The target is a bacterial glycoside hydrolase family protein.

Target sequence: MGDSYTVAQCKDILGDSLKEFETGMRTCMKQPDQVPSGAYVAFLSFTYNVGTGALCKSTLTRKLNSGDVVGACNALPKWDKAAGIRLPDLTKRRTAERALCLNGIRT

Starting binder, a nanobody (VHH), numbered sequentially along its chain: EVQLVESGGGLVQPGGSLTLSCAASGFTVSSYIMAWYRQAPGKKRELVAFIFFDGSTSYMDSVKGRFTISRDNAKNSVYLQMNSLRAEDTAVYYCAAGSDITPVDSWGQGTLVTVSS

This is the structural model for those sequences.
Amino acid sequence: MGDSYTVAQCKDILGDSLKEFETGMRTCMKQPDQVPSGAYVAFLSFTYNVGTGALCKSTLTRKLNSGDVVGACNALPKWDKAAGIRLPDLTKRRTAERALCLNGIRT
Amino acid sequence: EVQLVESGGGLVQPGGSLTLSCAASGFTVSSYIMAWYRQAPGKKRELVAFIFFDGSTSYMDSVKGRFTISRDNAKNSVYLQMNSLRAEDTAVYYCAAGSDITPVDSWGQGTLVTVSS
């Protein structure tokens, strides 16, 4: 998944497996069609990386469902660890996802 | 029943290469975060590499650029290509599956890699 791709281009590249993660993500969002498009793509990128289960139980989802989209975006950087170990590649990815998320709200 | 079976371990000289395989049964590897861990004698088990749901990968610094984790969904298997092996890579290597980033839900029995001149 590349940072320079549009939502449509990302879906074309990733195909049917992305649709399953998108479906799962939407089940735990109260108003998925009201999420700003850039934030939506950032959340989908996150969900495809870590799975629907992690998304649905996350602070990100709780803040999103309470109407705090900025807070949801800012929850993304907390997900930079695997097996209790901070991974620079995850830090980089979460930083990019947060930026996409916040830019999507502003525009 | 969930099973992970590692294979491909053995004795190899420093600078050599080895491919480890992990065959999964009872679940689909693409539905889990798959990882390789290793445990050297007298040391704690440590993470080596992850492959996430979307196929993206992450590595510990000590192996980055030398090891490659990959996944073959058709064969329901995960691999670890180990190049430029060093004596400090000697360990029992374990395949692991997690339904979340942590904790690990399932472990294989391990395969021994010995790097010795």
């Amino acid at each position: 998944m590349g940072d320079s791709y549009t939502v449509a281009q990302c879906k074309d590249i990733l195909g049917d497996s992305l649709k399953e993660f998108e479906t799962g993500m939407r089940t735990c969002m109260k108003q998925p069609d009201q999420v700003p498009s850039g934030a939506y793509v950032a959340f989908l990128s996150f969900t495809y990386n870590v799975g629907t289960g992690a998304l649905c139980k996350s602070t990100l989802t709780r803040k999103l469902n309470s109407g705090d989209v900025v807070g949801a975006c800012n929850a993304l950087p907390k997900w930079d660890k695997a097996a209790g170990i901070r991974l620079p590649d995850l830090t980089k990815r979460r930083t990019a996802e947060r930026a996409l998320c916040l830019n999507g709200i502003r525009t | 029943e969930v099973q992970l079976v590692e294979s491909g371990g053995g004795l190899v000289q420093p600078g050599g290469s080895l491919t480890l395989s992990c065959a999964a049964s009872g679940f689909t590897v693409s539905s889990y975060i798959m990882a390789w861990y290793r445990q050297a004698p007298g040391k704690k088990r440590e993470l080596v590499a992850f492959i996430f749901f979307d196929g993206s990968t992450s590595y510990m610094d000590s192996v980055k650029g030398r090891f490659t984790i990959s996944r073959d969904n058709a064969k329901n298997s995960v691999y670890l290509q180990m190049n430029s092996l060093r004596a400090e890579d000697t360990a029992v290597y374990y395949c692991a599956a997690g339904s979340d980033i942590t904790p690990v839900d399932s472990w294989g029995q391990g395969t021994l890699v010995t790097v010795s001149s």

Nothing here is measured in a lab: every structure and every outcome is a computer prediction.

## Round 1: F53Y

Modeling suggests that with F53Y the binder keeps about the same affinity. In the binder's CDR2 loop, F53 rests against target residues F21, N49, V50 and G51, and its backbone hydrogen-bonds to that of N49. Tyrosine keeps all of this, so the shared ring appears to do the work while the hydroxyl adds little. The starting design remains the baseline, the best design so far.

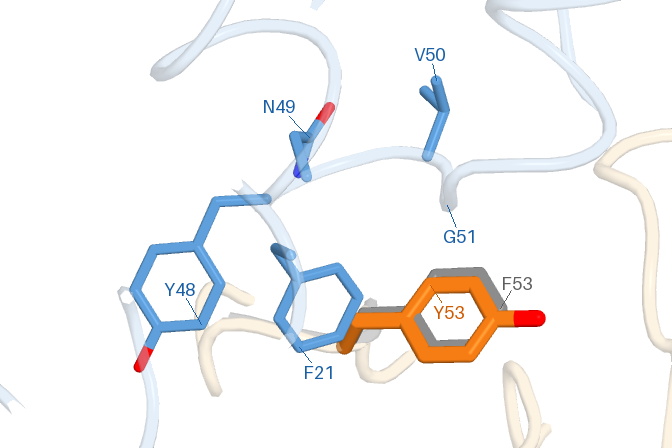
F53Y, with the old side chain in gray, the new one in orange, and target residues F21, Y48, N49, V50 and G51 in blue. Dashes in these pictures mark polar contacts in a single prediction; only those that persist from model to model count as bonds in the text.

## Round 2: F53N

Relative to the baseline, F53N sharply reduces predicted binding. The variant has no reliable placement on the target, so there are no new contacts to inspect. A small polar amide probably cannot cover the target's F21 and V50 as the ring does. F53 stays.

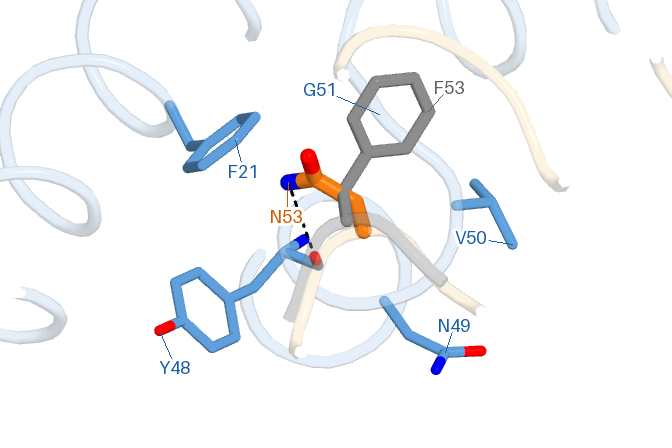
F53N beside target residues F21, N49, V50 and G51.

## Round 3: D54T

D54T renders the modeled binder far less sticky, with no dependable pose. In the baseline, this CDR2 aspartate lies against the target's Y48 and N49, bonds backbone to backbone with Y48, hydrogen-bonds to N49 and forms a salt bridge with R93. Threonine has no charge to offer that arginine, a likely reason for the loss. The edit is dropped.

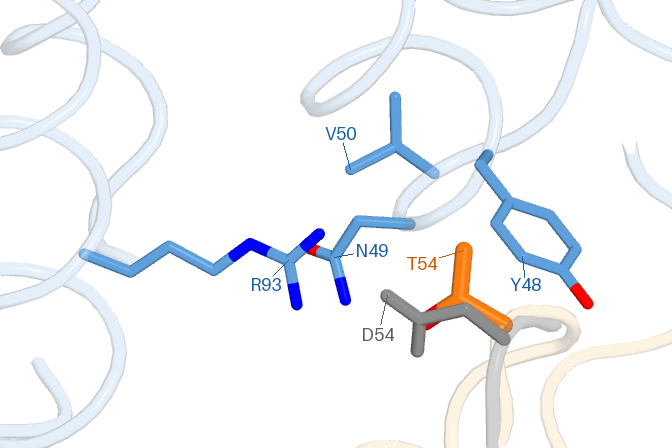
D54T laid onto the baseline's pose, with target residues Y48, N49, V50 and R93.

## Round 4: I33Y and F53Y

I'd call I33Y with F53Y a heavy loser for predicted binding. The binder's I33, in CDR1, only grazes the target's V50, which binder residue 53 also contacts. With both tyrosines, no convincing complex emerges. Since F53Y alone is neutral, suspicion falls on I33Y or the combination, perhaps because two bulky rings crowd the same spot. Neither is kept.

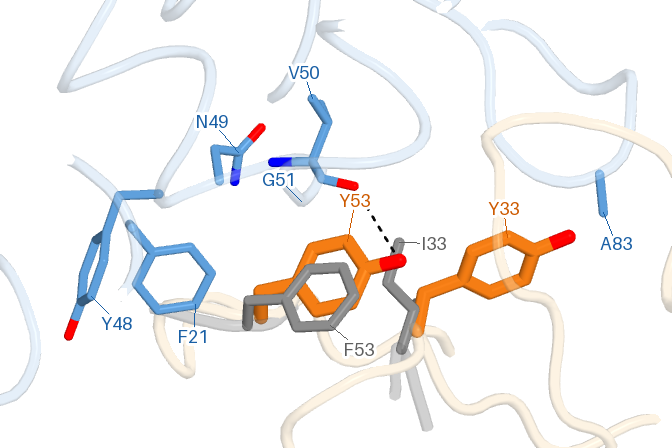
I33Y and F53Y with target residues F21, Y48, N49, V50, G51 and A83.

## Round 5: F53W

If the binder takes on F53W, its engagement with the target is expected to be badly impaired. The fit against the target's F21 and N49 through G51 gives way to an uncertain pose. Being aromatic seems insufficient here, and tryptophan's double ring may be too large for the site. The baseline stands.

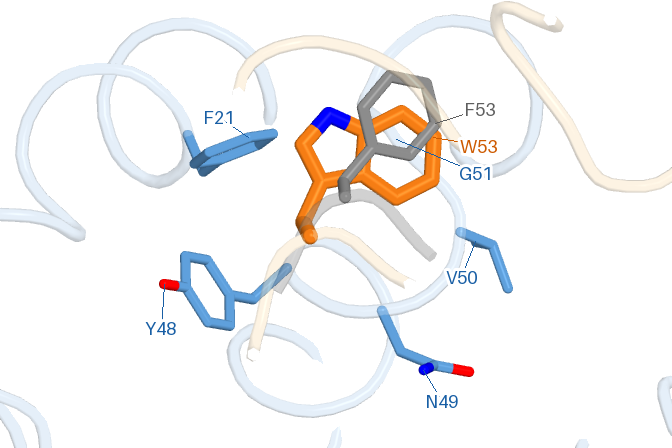
F53W among target residues F21, N49, V50 and G51.

## Round 6: D54G

On this prediction, D54G would make binding much weaker, leaving no trustworthy pose. Glycine could in principle keep the backbone bond to the target's Y48, but it loosens the loop and has no side chain to pair with the target's R93. Together with the threonine result, this suggests that aspartate's carboxylate matters. D54 stays.

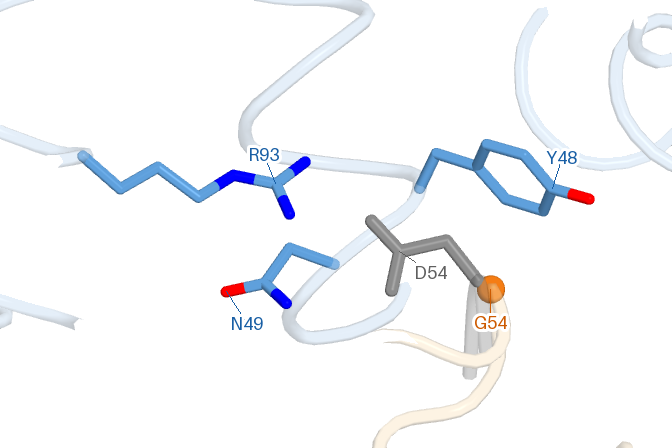
D54G laid onto the baseline's pose, with target residues Y48, N49 and R93.

## Round 7: T102P

Modeling suggests that T102P costs the binder much of its affinity. T102, in CDR3, merely brushes the target's A82, A83 and G84, yet the proline variant cannot be placed with confidence. Such light contacts hardly explain the loss. Proline restricts the backbone and removes its amide hydrogen, so it may distort the loop. The edit is discarded.

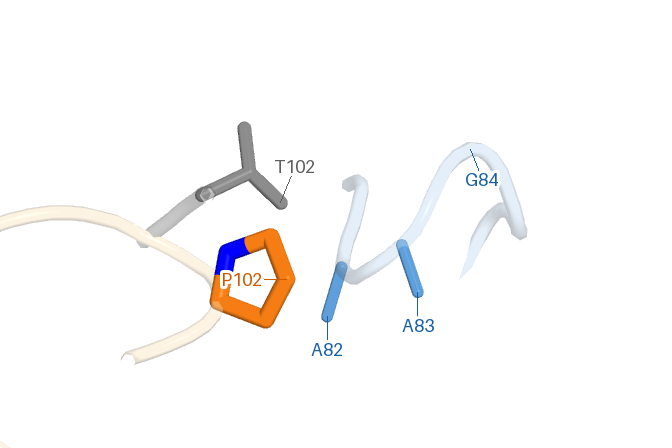
T102P near target residues A82, A83 and G84.

## Round 8: D100N and T102N

Together, D100N and T102N do essentially nothing to predicted binding. In CDR3, residue 100 gives up its salt bridge with the target's K57 and just skims A54. Meanwhile, the binder's new N102 settles against the target's A83 and hydrogen-bonds to its backbone. A loss and a gain may be cancelling, though neither edit is tested alone. The baseline is unchanged.

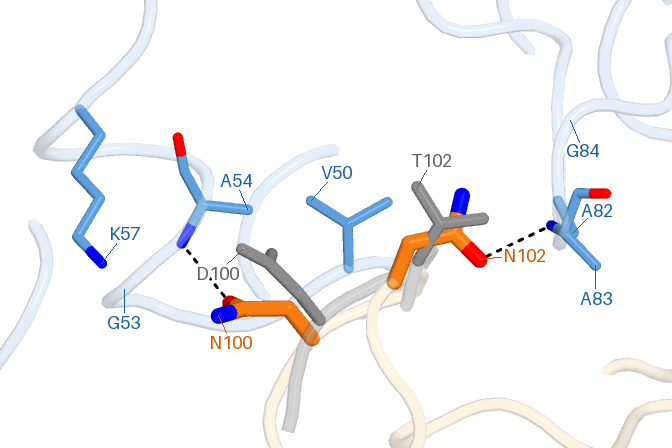
D100N and T102N with target residues including A54, K57, A82 and A83.

## Round 9: F53L and D100N

F53L with D100N leaves the binder far less sticky in the model, without a credible pose. The pair removes both the ring that meets the target's F21 and V50 and the charge that pairs with its K57. Leucine may be a poor substitute for a flat ring, but D100N could also hurt when T102N is absent. Both edits are dropped.

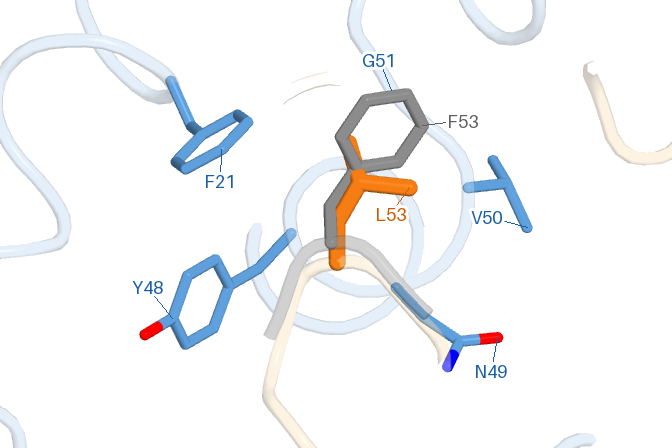
F53L beside target residues F21, N49, V50 and G51.

## Round 10: T57P

I'd call T57P neutral for predicted binding. Threonine and proline alike make only glancing contact with the target's D89 from this CDR2 position. The binder's neighboring S56 loses its hydrogen bond to the target's N49, apparently at little cost. Proline is tolerated here, unlike at position 102, but the baseline keeps T57.

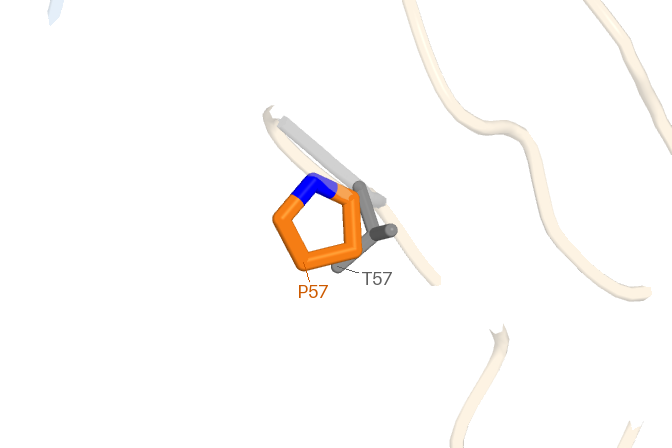
T57P, with no target residue close enough to be drawn.

## Round 11: Y32R

If the binder takes on Y32R, its engagement is predicted to be enhanced. Neither tyrosine nor arginine makes a lasting contact with the target from this CDR1 position, so the contacts do not explain the gain. The Y32R variant becomes the baseline.

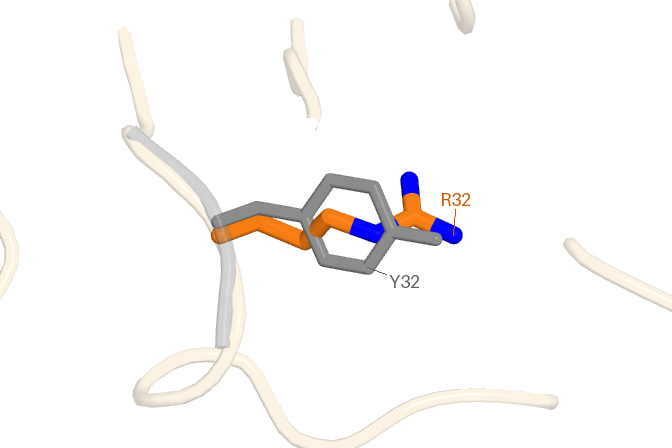
Y32R, with no target residue near enough to show.

## Round 12: S58D

On this prediction, S58D would make binding weaker. The CDR2 serine lightly touches the target's L87 and D89. Aspartate presses against both and hydrogen-bonds to the backbone of D89, but also brings two negative charges together. Elsewhere, the binder's M60 loses contact with the target's I85. Placing a charge here, along with that lost packing, plausibly costs more than the new bond returns. S58 stays.

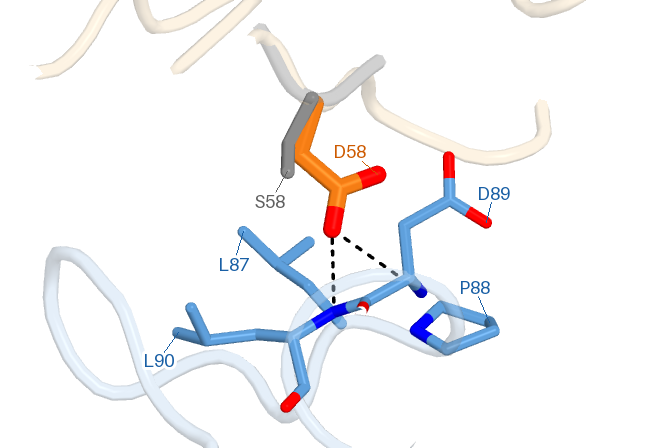
S58D with target residues L87, P88, D89 and L90.

## Round 13: T57N and S58K

Modeling suggests that with T57N and S58K the binder loses a great deal of affinity. Both original residues sit at the fringe of the target's D89, and lysine might seem a natural partner for it, yet no reliable complex forms. Position 58 may prefer a small neutral residue to either charge, although T57N could share the blame. Neither edit is carried forward.

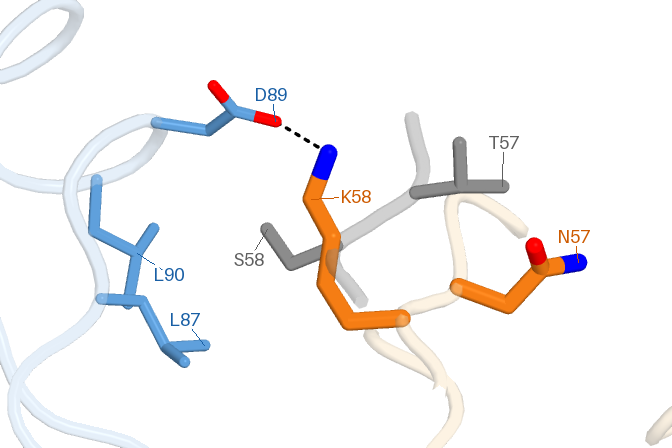
T57N and S58K near target residues L87, D89 and L90.

## Round 14: F53W

Tried on the baseline that carries R32, F53W again greatly reduces predicted binding. Phenylalanine still fits against the target's F21, N49, V50 and G51, while tryptophan again leaves the pose unresolved. The repeat supports the idea of a size limit at this site, and F53 is retained.

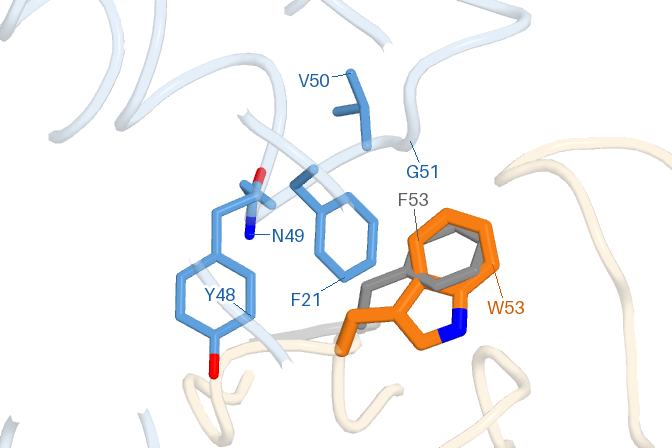
F53W with target residues F21, Y48, N49, V50 and G51.

## Round 15: F52V

F52V renders the modeled binder much less sticky. From CDR2, F52 leans on the target's N49 and L90, linking two stretches that are far apart in sequence. Valine is also hydrophobic but probably too short to span them, and the variant finds no convincing pose. The baseline keeps F52.

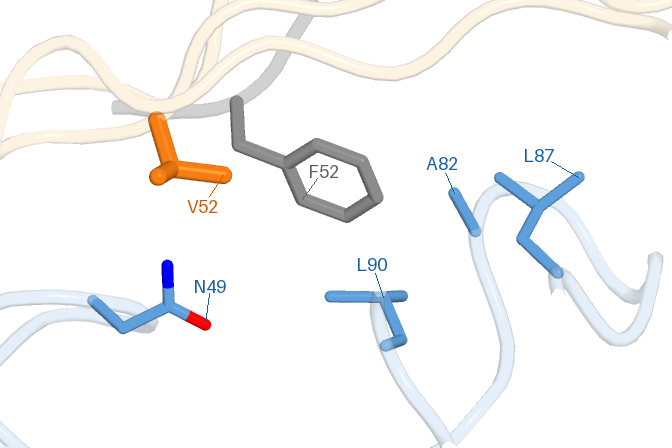
F52V among target residues N49, A82, L87 and L90.

## Round 16: F50I

I'd call F50I a big winner for predicted binding. The CDR2 phenylalanine sits against the target's A82, whereas isoleucine only grazes A82 and L87. At the same time, the binder's framework residue L47 gains contact with A82. One reading is that a smaller hydrophobic side chain lets the surrounding surfaces settle together, even though it touches less itself. F50I joins Y32R in the baseline.

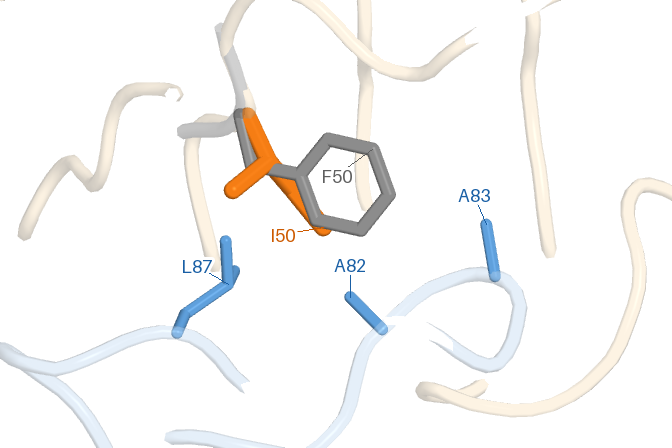
F50I with target residues A82, A83 and L87.

## Round 17: S99P and P103G

If the binder takes on S99P and P103G, its engagement is expected to be greatly enhanced. Neither CDR3 position holds a steady target contact before or after, but the residues between them gain some. The binder's D100 hydrogen-bonds to the backbone of the target's A54, and its I101 bonds backbone to backbone with the target's V50. Binder F53 also reaches target Y48.

In exchange, binder L47 loses contact with target L87, and binder D54 loses its hydrogen bond to target N49. Stiffening one end of this segment while freeing the other may shape it to the target, though the two edits cannot be credited separately. Both are kept.

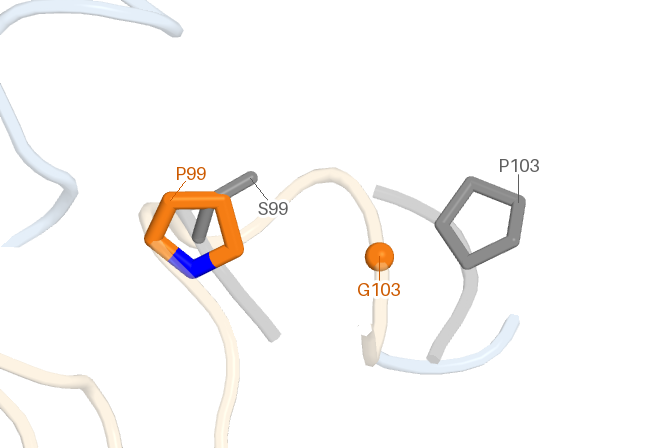
S99P and P103G, with no target residue close enough to appear.

## The resulting design

The best design overall carries Y32R, F50I, S99P and P103G. It has a confidently modeled interface and is predicted to bind far better than the start.

Final sequence: EVQLVESGGGLVQPGGSLTLSCAASGFTVSSRIMAWYRQAPGKKRELVAIIFFDGSTSYMDSVKGRFTISRDNAKNSVYLQMNSLRAEDTAVYYCAAGPDITGVDSWGQGTLVTVSS

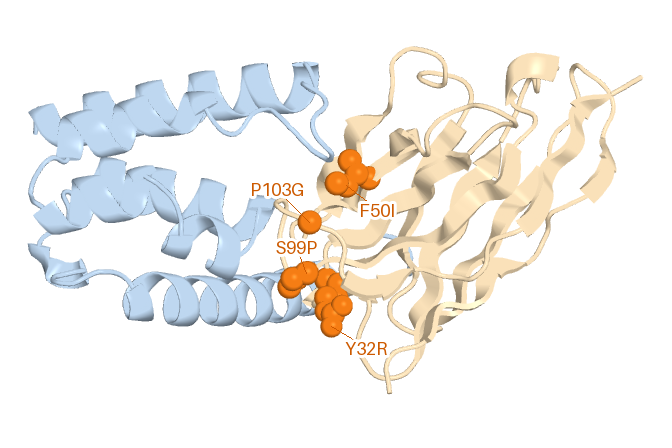
The whole final complex, with the target in pale blue, the binder in pale orange, and side chains that differ from the start as orange spheres.

## What this target wants

The predictions favor a CDR2 core of F52, F53 and D54. Position 52 appears to need the reach of a large hydrophobic side chain to meet the target's N49 and L90. Position 53 suits phenylalanine or tyrosine against the target's F21, V50 and G51. Position 54 favors aspartate, bonded to the backbone of the target's Y48 and paired with its R93.

Around that core, the favored design has isoleucine at binder position 50, with framework residues Y37 and L47 covering the target's A82 and A83. In CDR3, P99 and G103 flank a segment that sets hydrophobic I101 against the target's V50, W79 and A82, and offers D100 and T102 as polar partners for its K57. The binder's K64 adds a salt bridge to the target's D89, and arginine at binder position 32 helps for reasons the contacts leave open.

The predictions argue against valine at binder position 52, asparagine or tryptophan at 53, removing the acid at 54, aspartate at 58 and proline at 102. Tyrosine at 33, leucine at 53 and lysine at 58 are also suspect, though tested only alongside other edits. Overall, they favor preserving the core side chains and tuning the nearby residues that may position them.